Mutational analysis of a nanobody designed against a MoaD/ThiS family protein

The target is a MoaD/ThiS family protein from a Chloroflexota bacterium.

Target sequence: MTIVPVHVRMFTTLVALSKTKQPSFDVEWREGMTVADIVAAEGFSEQDAEAIAAIVNSEQSESDRTLHDGDEVEFIVNLQGGAGVDSPVENPARRVDTPSGGP

Starting nanobody, numbered sequentially along the chain: QVQLVESGGGLAKPGGSLRLSCVATGTISSDNIMGWYRQAPGKDRELVAEIDSGGVTWYADSVKGRFTISRDDAKNAVYLQMSDLKSEDTAVYYCNIRDIRRGGGRYTRQDYWGQGTRVTVSS

Here is the predicted structure of the unmutated complex.
């Protein structure tokens, strides 16, 4: 009987905040495992977990999403906070000389 | 359609240097992770180094202090400067970009891979 582990990746910024301290690692899958179980196992606080989005198999997923063996989960920082709406592709104010994402 | 074009591989002697380059064609979002993986014969592909869009880097222990990853967002490019090369660095090196996109208020990830560039380190 071969169970394929869940593969976890995370945005490089999150690596130092995680318990595992690796950008990529496998987690043994078990029946009923959710995204939230992995977040808790990595030691992110409830407040920090609200700032983390999970992408399961290329699409954003909720924390109570039940996982299957072989799923791929990536944690990212929720980069668009309270705004929530992706608005902007034809932004003529987005000039080539304006730093995008620049701190 | 995004395509990744790798270059800079080749033959090096132990102690030598190579610089790998990877340039993405097409549109990449401002939120992404760029990285280099390698696969030696008979082994699984392994992450060598990565750099996120905020400039935060990670390196495998086997290359720390010898390899430096960098990116040029104006060119959609990622580079791996390899110094003090060792025979165990022999592998096919693959560029990877994980592009985080947002539409309709939800994130998706597009995962792009290059075709690989061979690095051989031998006397």
């Amino acid at each position: 009987m071969t169970i394929v582990p869940v593969h976890v990746r995370m945005f490089t910024t999150l690596v130092a905040l995680s318990k595992t301290k690796q950008p990529s690692f496998d987690v043994e899958w078990r029946e009923g495992m959710t995204v939230a179980d992995i977040v808790a196992a990595e030691g992110f606080s409830e407040q920090d977990a609200e700032a983390i989005a999970a992408i399961v198999n290329s699409e954003q997923s909720e924390s109570d999403r039940t996982l299957h063996d072989g799923d791929e989960v990536e944690f990212i920082v929720n980069l668009q906070g309270g705004a929530g709406v992706d608005s902007p592709v034809e932004n003529p104010a987005r000039r080539v000389d304006t730093p995008s994402g620049g701190p | 359609q995004v395509q990744l074009v790798e270059s800079g591989g080749g033959l090096a002697k132990p102690g030598g240097s190579l610089r790998l380059s990877c340039v993405a064609t097409g549109t990449i979002s401002s939120d992404n992770i760029m990285g280099w993986y390698r696969q030696a014969p008979g082994k699984d592909r392994e992450l060598v180094a990565e750099i996120d869009s905020g400039g935060v880097t990670w390196y495998a222990d086997s290359v720390k202090g010898r390899f430096t990853i960098s990116r040029d967002d104006a060119k959609n490019a990622v580079y791996l400067q390899m110094s003090d090369l060792k025979s165990e660095d022999t592998a096919v090196y693959y560029c990877n970009i994980r592009d985080i996109r947002r539409g309709g208020g939800r994130y998706t990830r597009q995962d792009y891979w290059g075709q690989g560039t061979r690095v051989t380190v031998s006397s």

All structures and effects described here are computed predictions, and none has been checked by experiment.

1. The starting nanobody is the template for S53Q and R109W. In CDR2, Ser53 only grazes target Phe11. In CDR3, Arg109 forms salt bridges with target Glu72 and Glu74, rests on Ile55 and pairs with the Ser58 backbone, despite the nearby like charge of target Arg9. Predicted binding is greatly reduced, and the template is kept. No reliable binding mode emerges. Losing the salt bridges is a plausible cause, although the two mutations are not separated.

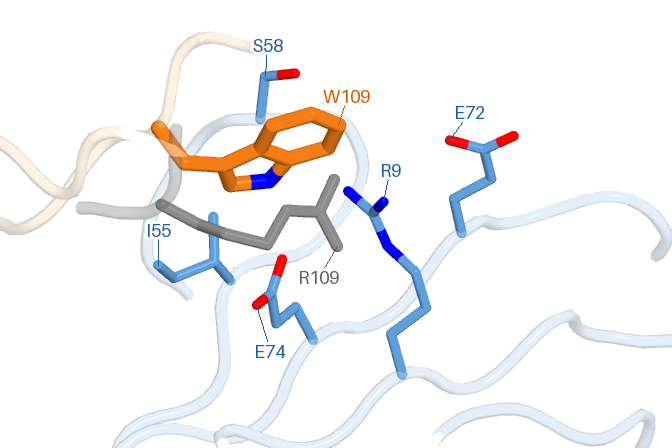
R109W near target Arg9, Ile55, Ser58, Glu72 and Glu74, with the old side chain gray, the new one orange and target residues blue. Here and below, any dashes link polar atoms that lie close in one sampled model; the text goes by what most predictions agree on, which may be fewer bonds.

2. G55R replaces a CDR2 glycine with no stable target contact, and T108H a CDR3 threonine that brushes target Ile55 and Ser58. The pair improves predicted binding and is carried forward. His108 lies against target Glu59 and hydrogen-bonds to it, while Arg55 finds no lasting partner. Binder Asp52 gains a hydrogen bond to the target Thr12 backbone, and binder Asn96 loses one to target Arg9. Histidine suits an acidic neighbor, but neither mutation can be credited alone.

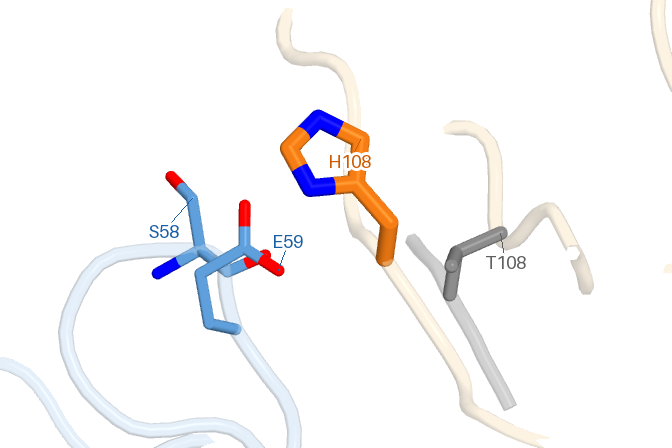
T108H beside target Ser58 and Glu59.

3. N32H in CDR1 and G105I in CDR3 alter residues that lightly touch target Phe11 and Gln60, respectively. With predicted binding sharply reduced, the variant is dropped. It cannot be placed on the target with confidence. Added bulk or lost glycine flexibility might disturb a loop, but the original contacts give no explanation.

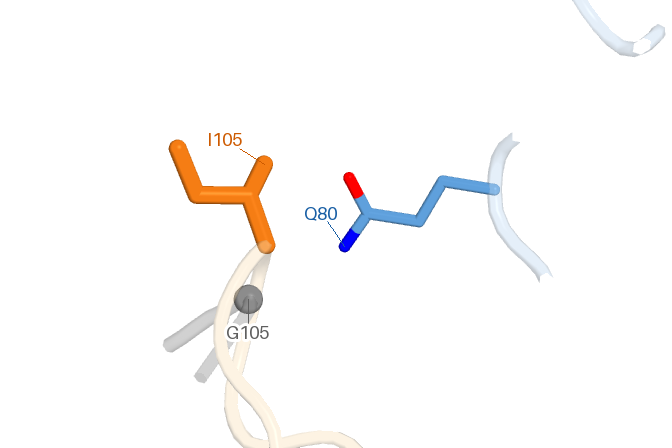
G105I with target Gln80.

4. E50D shortens a CDR2 residue that hydrogen-bonds to target Thr12 and leans on Pro23, while R102Y replaces a CDR3 arginine skimming target Leu79. Predicted binding is reduced, so the template stands. The nanobody shifts: Tyr102 meets target Gln80, and binder Asp50 and Asp52 form salt bridges with target Arg9. Asp52 gives up its packing against target Thr12 and its hydrogen bonds to Thr13, which the new charge pairs may not make up for.

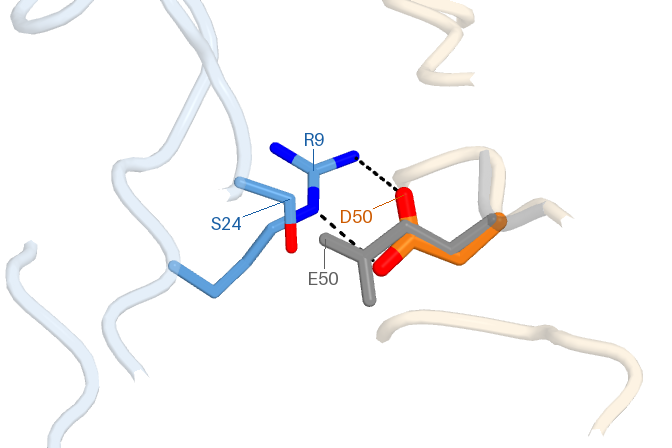
E50D near target Arg9 and Ser24, with the old binder superimposed on the new pose.

5. D31M changes a CDR1 aspartate at the edge of target Phe11, and D111E lengthens a CDR3 aspartate that forms a salt bridge with target Arg9. The variant shows greatly improved predicted binding and becomes the template. Met31 nestles against target Phe11 and Leu79, nonpolar partners better suited to methionine than to a carboxylate. Glu111 keeps the salt bridge but approaches the like-charged target Glu72. The hydrophobic packing is a likely contributor, though its share is not isolated.

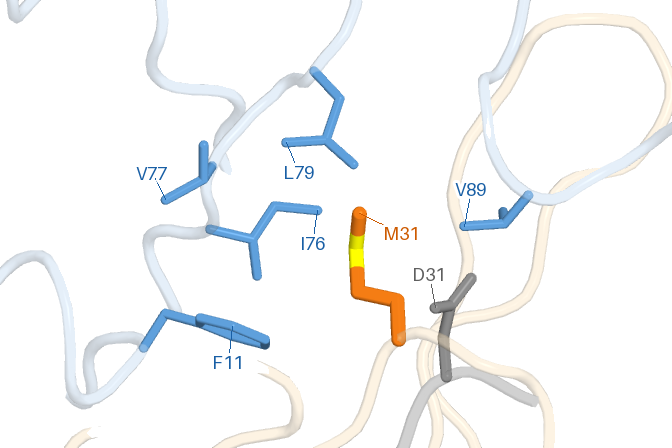
D31M among target Phe11, Ile76, Val77, Leu79 and Val89.

6. The single mutation I33A trims a CDR1 side chain that sits against target Phe11. Predicted binding is improved, and the mutation joins the template. Ala33 still contacts Phe11, and binder Asp52 gains hydrogen bonds to target Thr12. Binder Glu50 now packs against Thr12, losing its hydrogen bond there and its contact with target Pro23. The smaller side chain may let CDR2 settle more closely around the threonine.

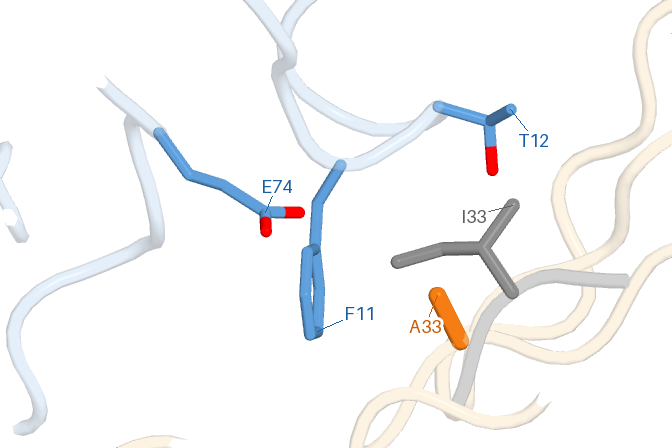
I33A with target Phe11, Thr12 and Glu74.

7. R102Y and G103F place two aromatic rings in CDR3, where Arg102 rests on target Val85 and Gly103 grazes target Asp86. Predicted binding is essentially unchanged, and neither is adopted. In a shifted pose, Tyr102 contacts target Gln80 and Val89, while Phe103 has no steady partner. Binder Arg106 loses its salt bridge to target Glu62, so gains and losses may cancel. The tolerance of tyrosine here points toward E50D as the liability in variant 4.

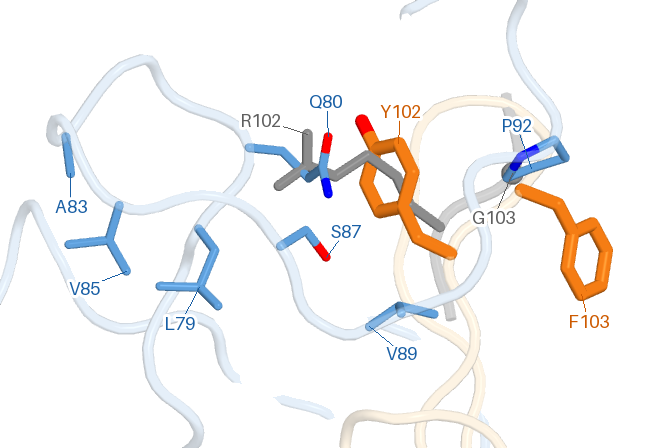
R102Y and G103F near target Leu79, Gln80, Val85 and Val89.

8. G103F is next paired with R106K. Gly103 has only marginal contact with target Asp86, whereas CDR3 Arg106 lies along target Gln60, hydrogen-bonds to its backbone and forms a salt bridge with Glu62. The mutations leave predicted binding about the same, and the template remains. Phe103 stays unengaged. Lys106 forms a salt bridge with target Glu59, which loses its hydrogen bond to binder His108. One acidic partner appears to substitute for another.

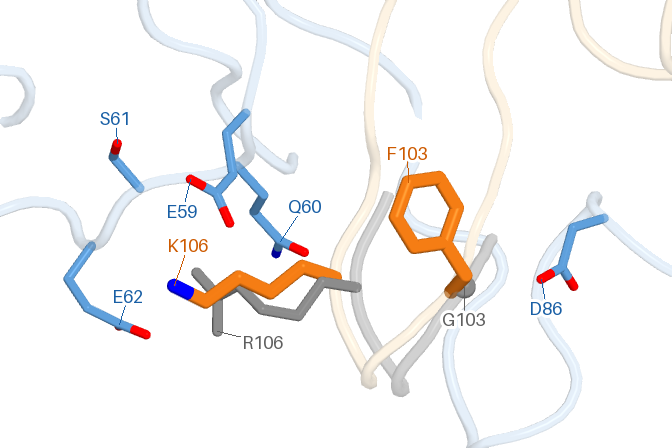
R106K and G103F with target Glu59, Gln60, Ser61, Glu62 and Asp86.

9. S29E and S30A replace adjacent CDR1 serines, of which only Ser30 has a steady contact, with target Val89. There is no appreciable change in predicted binding, and the variant is set aside. Neither new residue engages the target, suggesting that the Val89 contact contributes little.

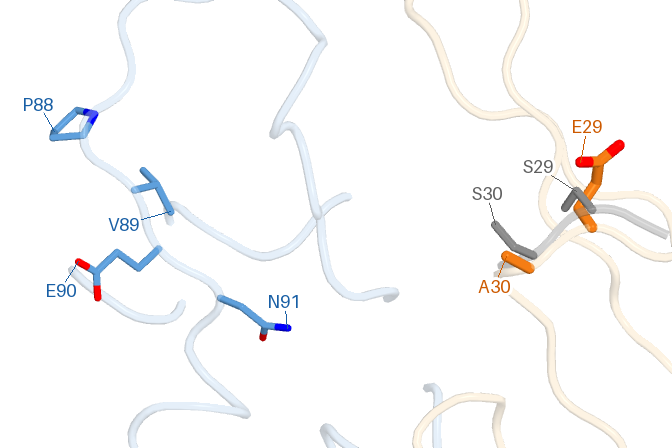
S30A and S29E near target Pro88, Val89, Glu90 and Asn91.

10. G103F is made alone, at the CDR3 glycine that skims target Asp86. Predicted binding is effectively unchanged, so the template keeps glycine. The pose moves, and binder Arg109 no longer packs against target Ser58. The ring makes no persistent contact and presumably has no surface to bury against.

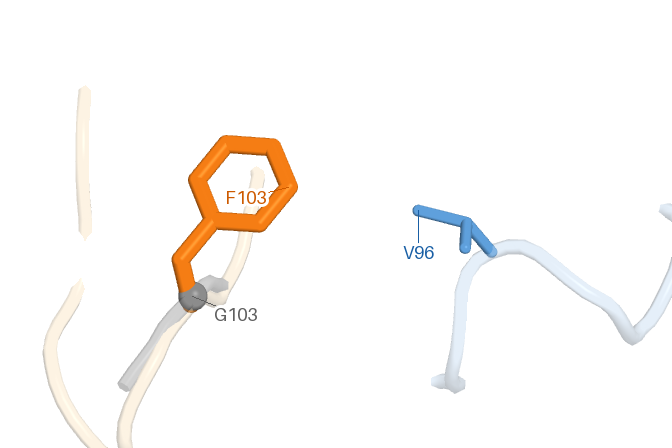
G103F with target Val96, the old binder overlaid on the new pose.

11. I51R alters a CDR2 residue that brushes target Thr12, and I100P a CDR3 residue seated on target Phe11, Ile55 and Ile76. A large reduction in predicted binding follows, and both are discarded. The nanobody shifts, with Arg51 still only brushing Thr12. Pro100 loses Ile55, and binder Met31 loses Phe11. Poorer coverage of this hydrophobic patch may be responsible, although proline's rigidity or the new charge could also distort the loops.

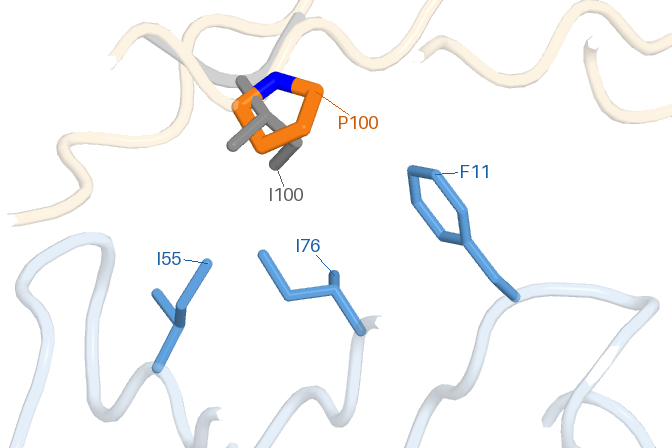
I100P with target Phe11, Ile55 and Ile76.

12. T27S and S30A both fall in CDR1, where Thr27 has no stable target contact and Ser30 touches target Val89. Predicted binding stays about level, and the template is retained. Neither replacement holds a target contact, again suggesting that this stretch of the loop is peripheral.

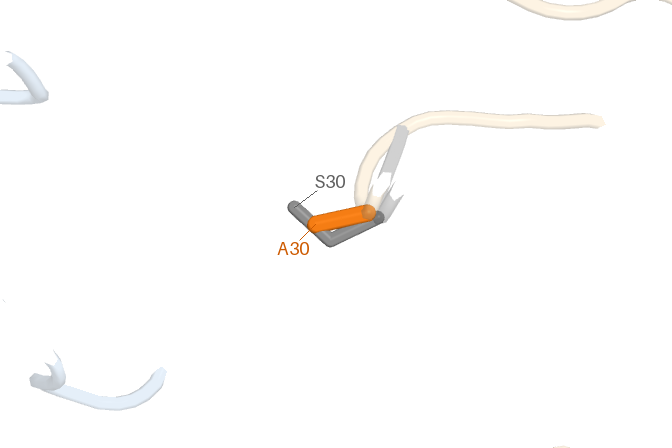
S30A with the old binder superimposed on the new pose and no target residue close enough to draw.

13. A33E introduces a charge where Ala33 meets target Phe11, and E111K reverses the charge paired with target Arg9. Predicted binding is strongly reduced, and the variant is rejected. Glu33 retains Phe11 and hydrogen-bonds to target Thr12, while binder Asp52 loses some of its own bonds to that threonine. Lys111 pairs with target Glu72, leaving Arg9 to binder Glu50. Either the disturbed Thr12 network or the rearranged salt bridges could account for the loss.

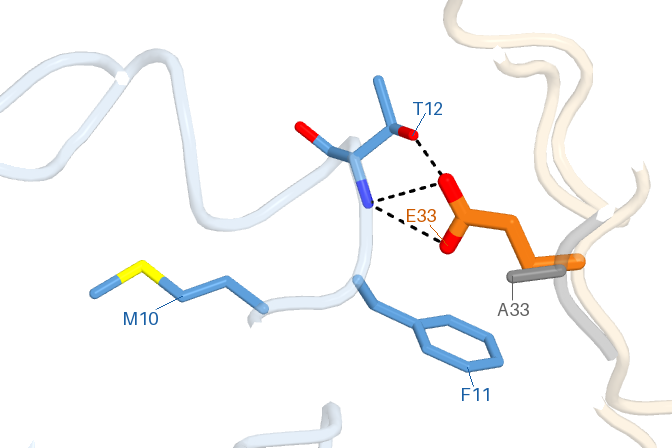
A33E beside target Met10, Phe11 and Thr12.

14. N96T and R101K modify CDR3, where Asn96 lightly touches target Arg9 and Arg101 has no steady partner. Together they reduce predicted binding and are not kept. Neither new residue engages the target, but the pose shifts, and binder Glu50 and Asp52 lose contacts with target Thr12. The effect seems indirect, perhaps acting through loop shape.

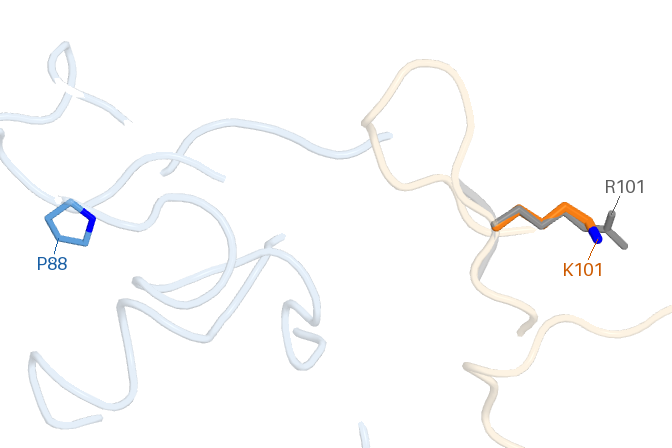
R101K with target Pro88.

15. S30R and N32F enlarge two CDR1 residues, Ser30 against target Val89 and Asn32 at the margin of target Phe11. Predicted binding is reduced, leaving the template in place. In an altered pose, Arg30 only grazes target Leu79 and Gly82 through Gly84, and Phe32 remains marginal to Phe11. The added bulk gains no firm contact and may displace the loop.

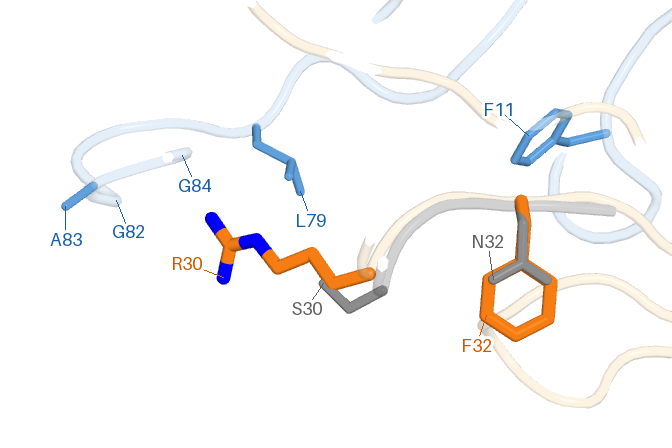
S30R and N32F near target Phe11, Leu79, Gly82, Ala83 and Gly84, with the old binder overlaid on the new pose.

16. R106K alone replaces the CDR3 arginine that engages target Gln60 and Glu62. With predicted binding practically unchanged, arginine is kept. The pose shifts and Lys106 again pairs with target Glu59, while binder His108 loses its hydrogen bond there and binder Arg109 its packing against target Ser58. As in variant 8, the exchange appears roughly even.

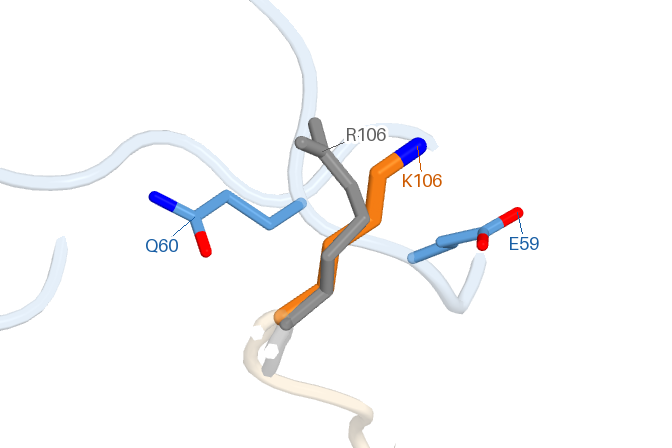
R106K near target Glu59 and Gln60, with the old binder superimposed on the new pose.

The best design is variant 6, which carries D31M, I33A, G55R, T108H and D111E. Its predicted binding is greatly improved over the start, and its interface is modelled with confidence.

Final sequence: QVQLVESGGGLAKPGGSLRLSCVATGTISSMNAMGWYRQAPGKDRELVAEIDSGRVTWYADSVKGRFTISRDDAKNAVYLQMSDLKSEDTAVYYCNIRDIRRGGGRYHRQEYWGQGTRVTVSS

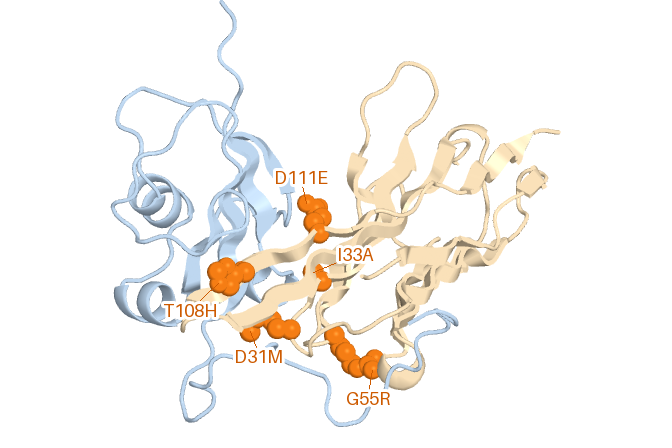
The final complex, with the target pale blue, the binder pale orange and side chains that differ from the start as orange spheres.

The predictions favor nonpolar coverage of target Phe11, Ile55, Ile76 and Leu79, supplied by binder Met31, Ile100 and Tyr107, with a small side chain at position 33. They also favor binder Asp52 hydrogen-bonding to target Thr12 and Thr13, with binder Glu50 alongside. The preferred polar pairings place an acid at binder position 111 opposite target Arg9, binder Arg98 and Arg109 at the acidic patch of target Glu72 and Glu74, and binder His108 at target Glu59. Binder position 106 accepts arginine or lysine, while the substitutions tried at 27, 29 and 103 bring no predicted gain.

Changes to avoid in the binder, each seen only alongside a second mutation, include tryptophan at 109, proline at 100, aspartate at 50, glutamate at 33, lysine at 111 and rings at 32. In these models, a new salt bridge is no assurance of stronger binding when the contacts around target Thr12 are disrupted.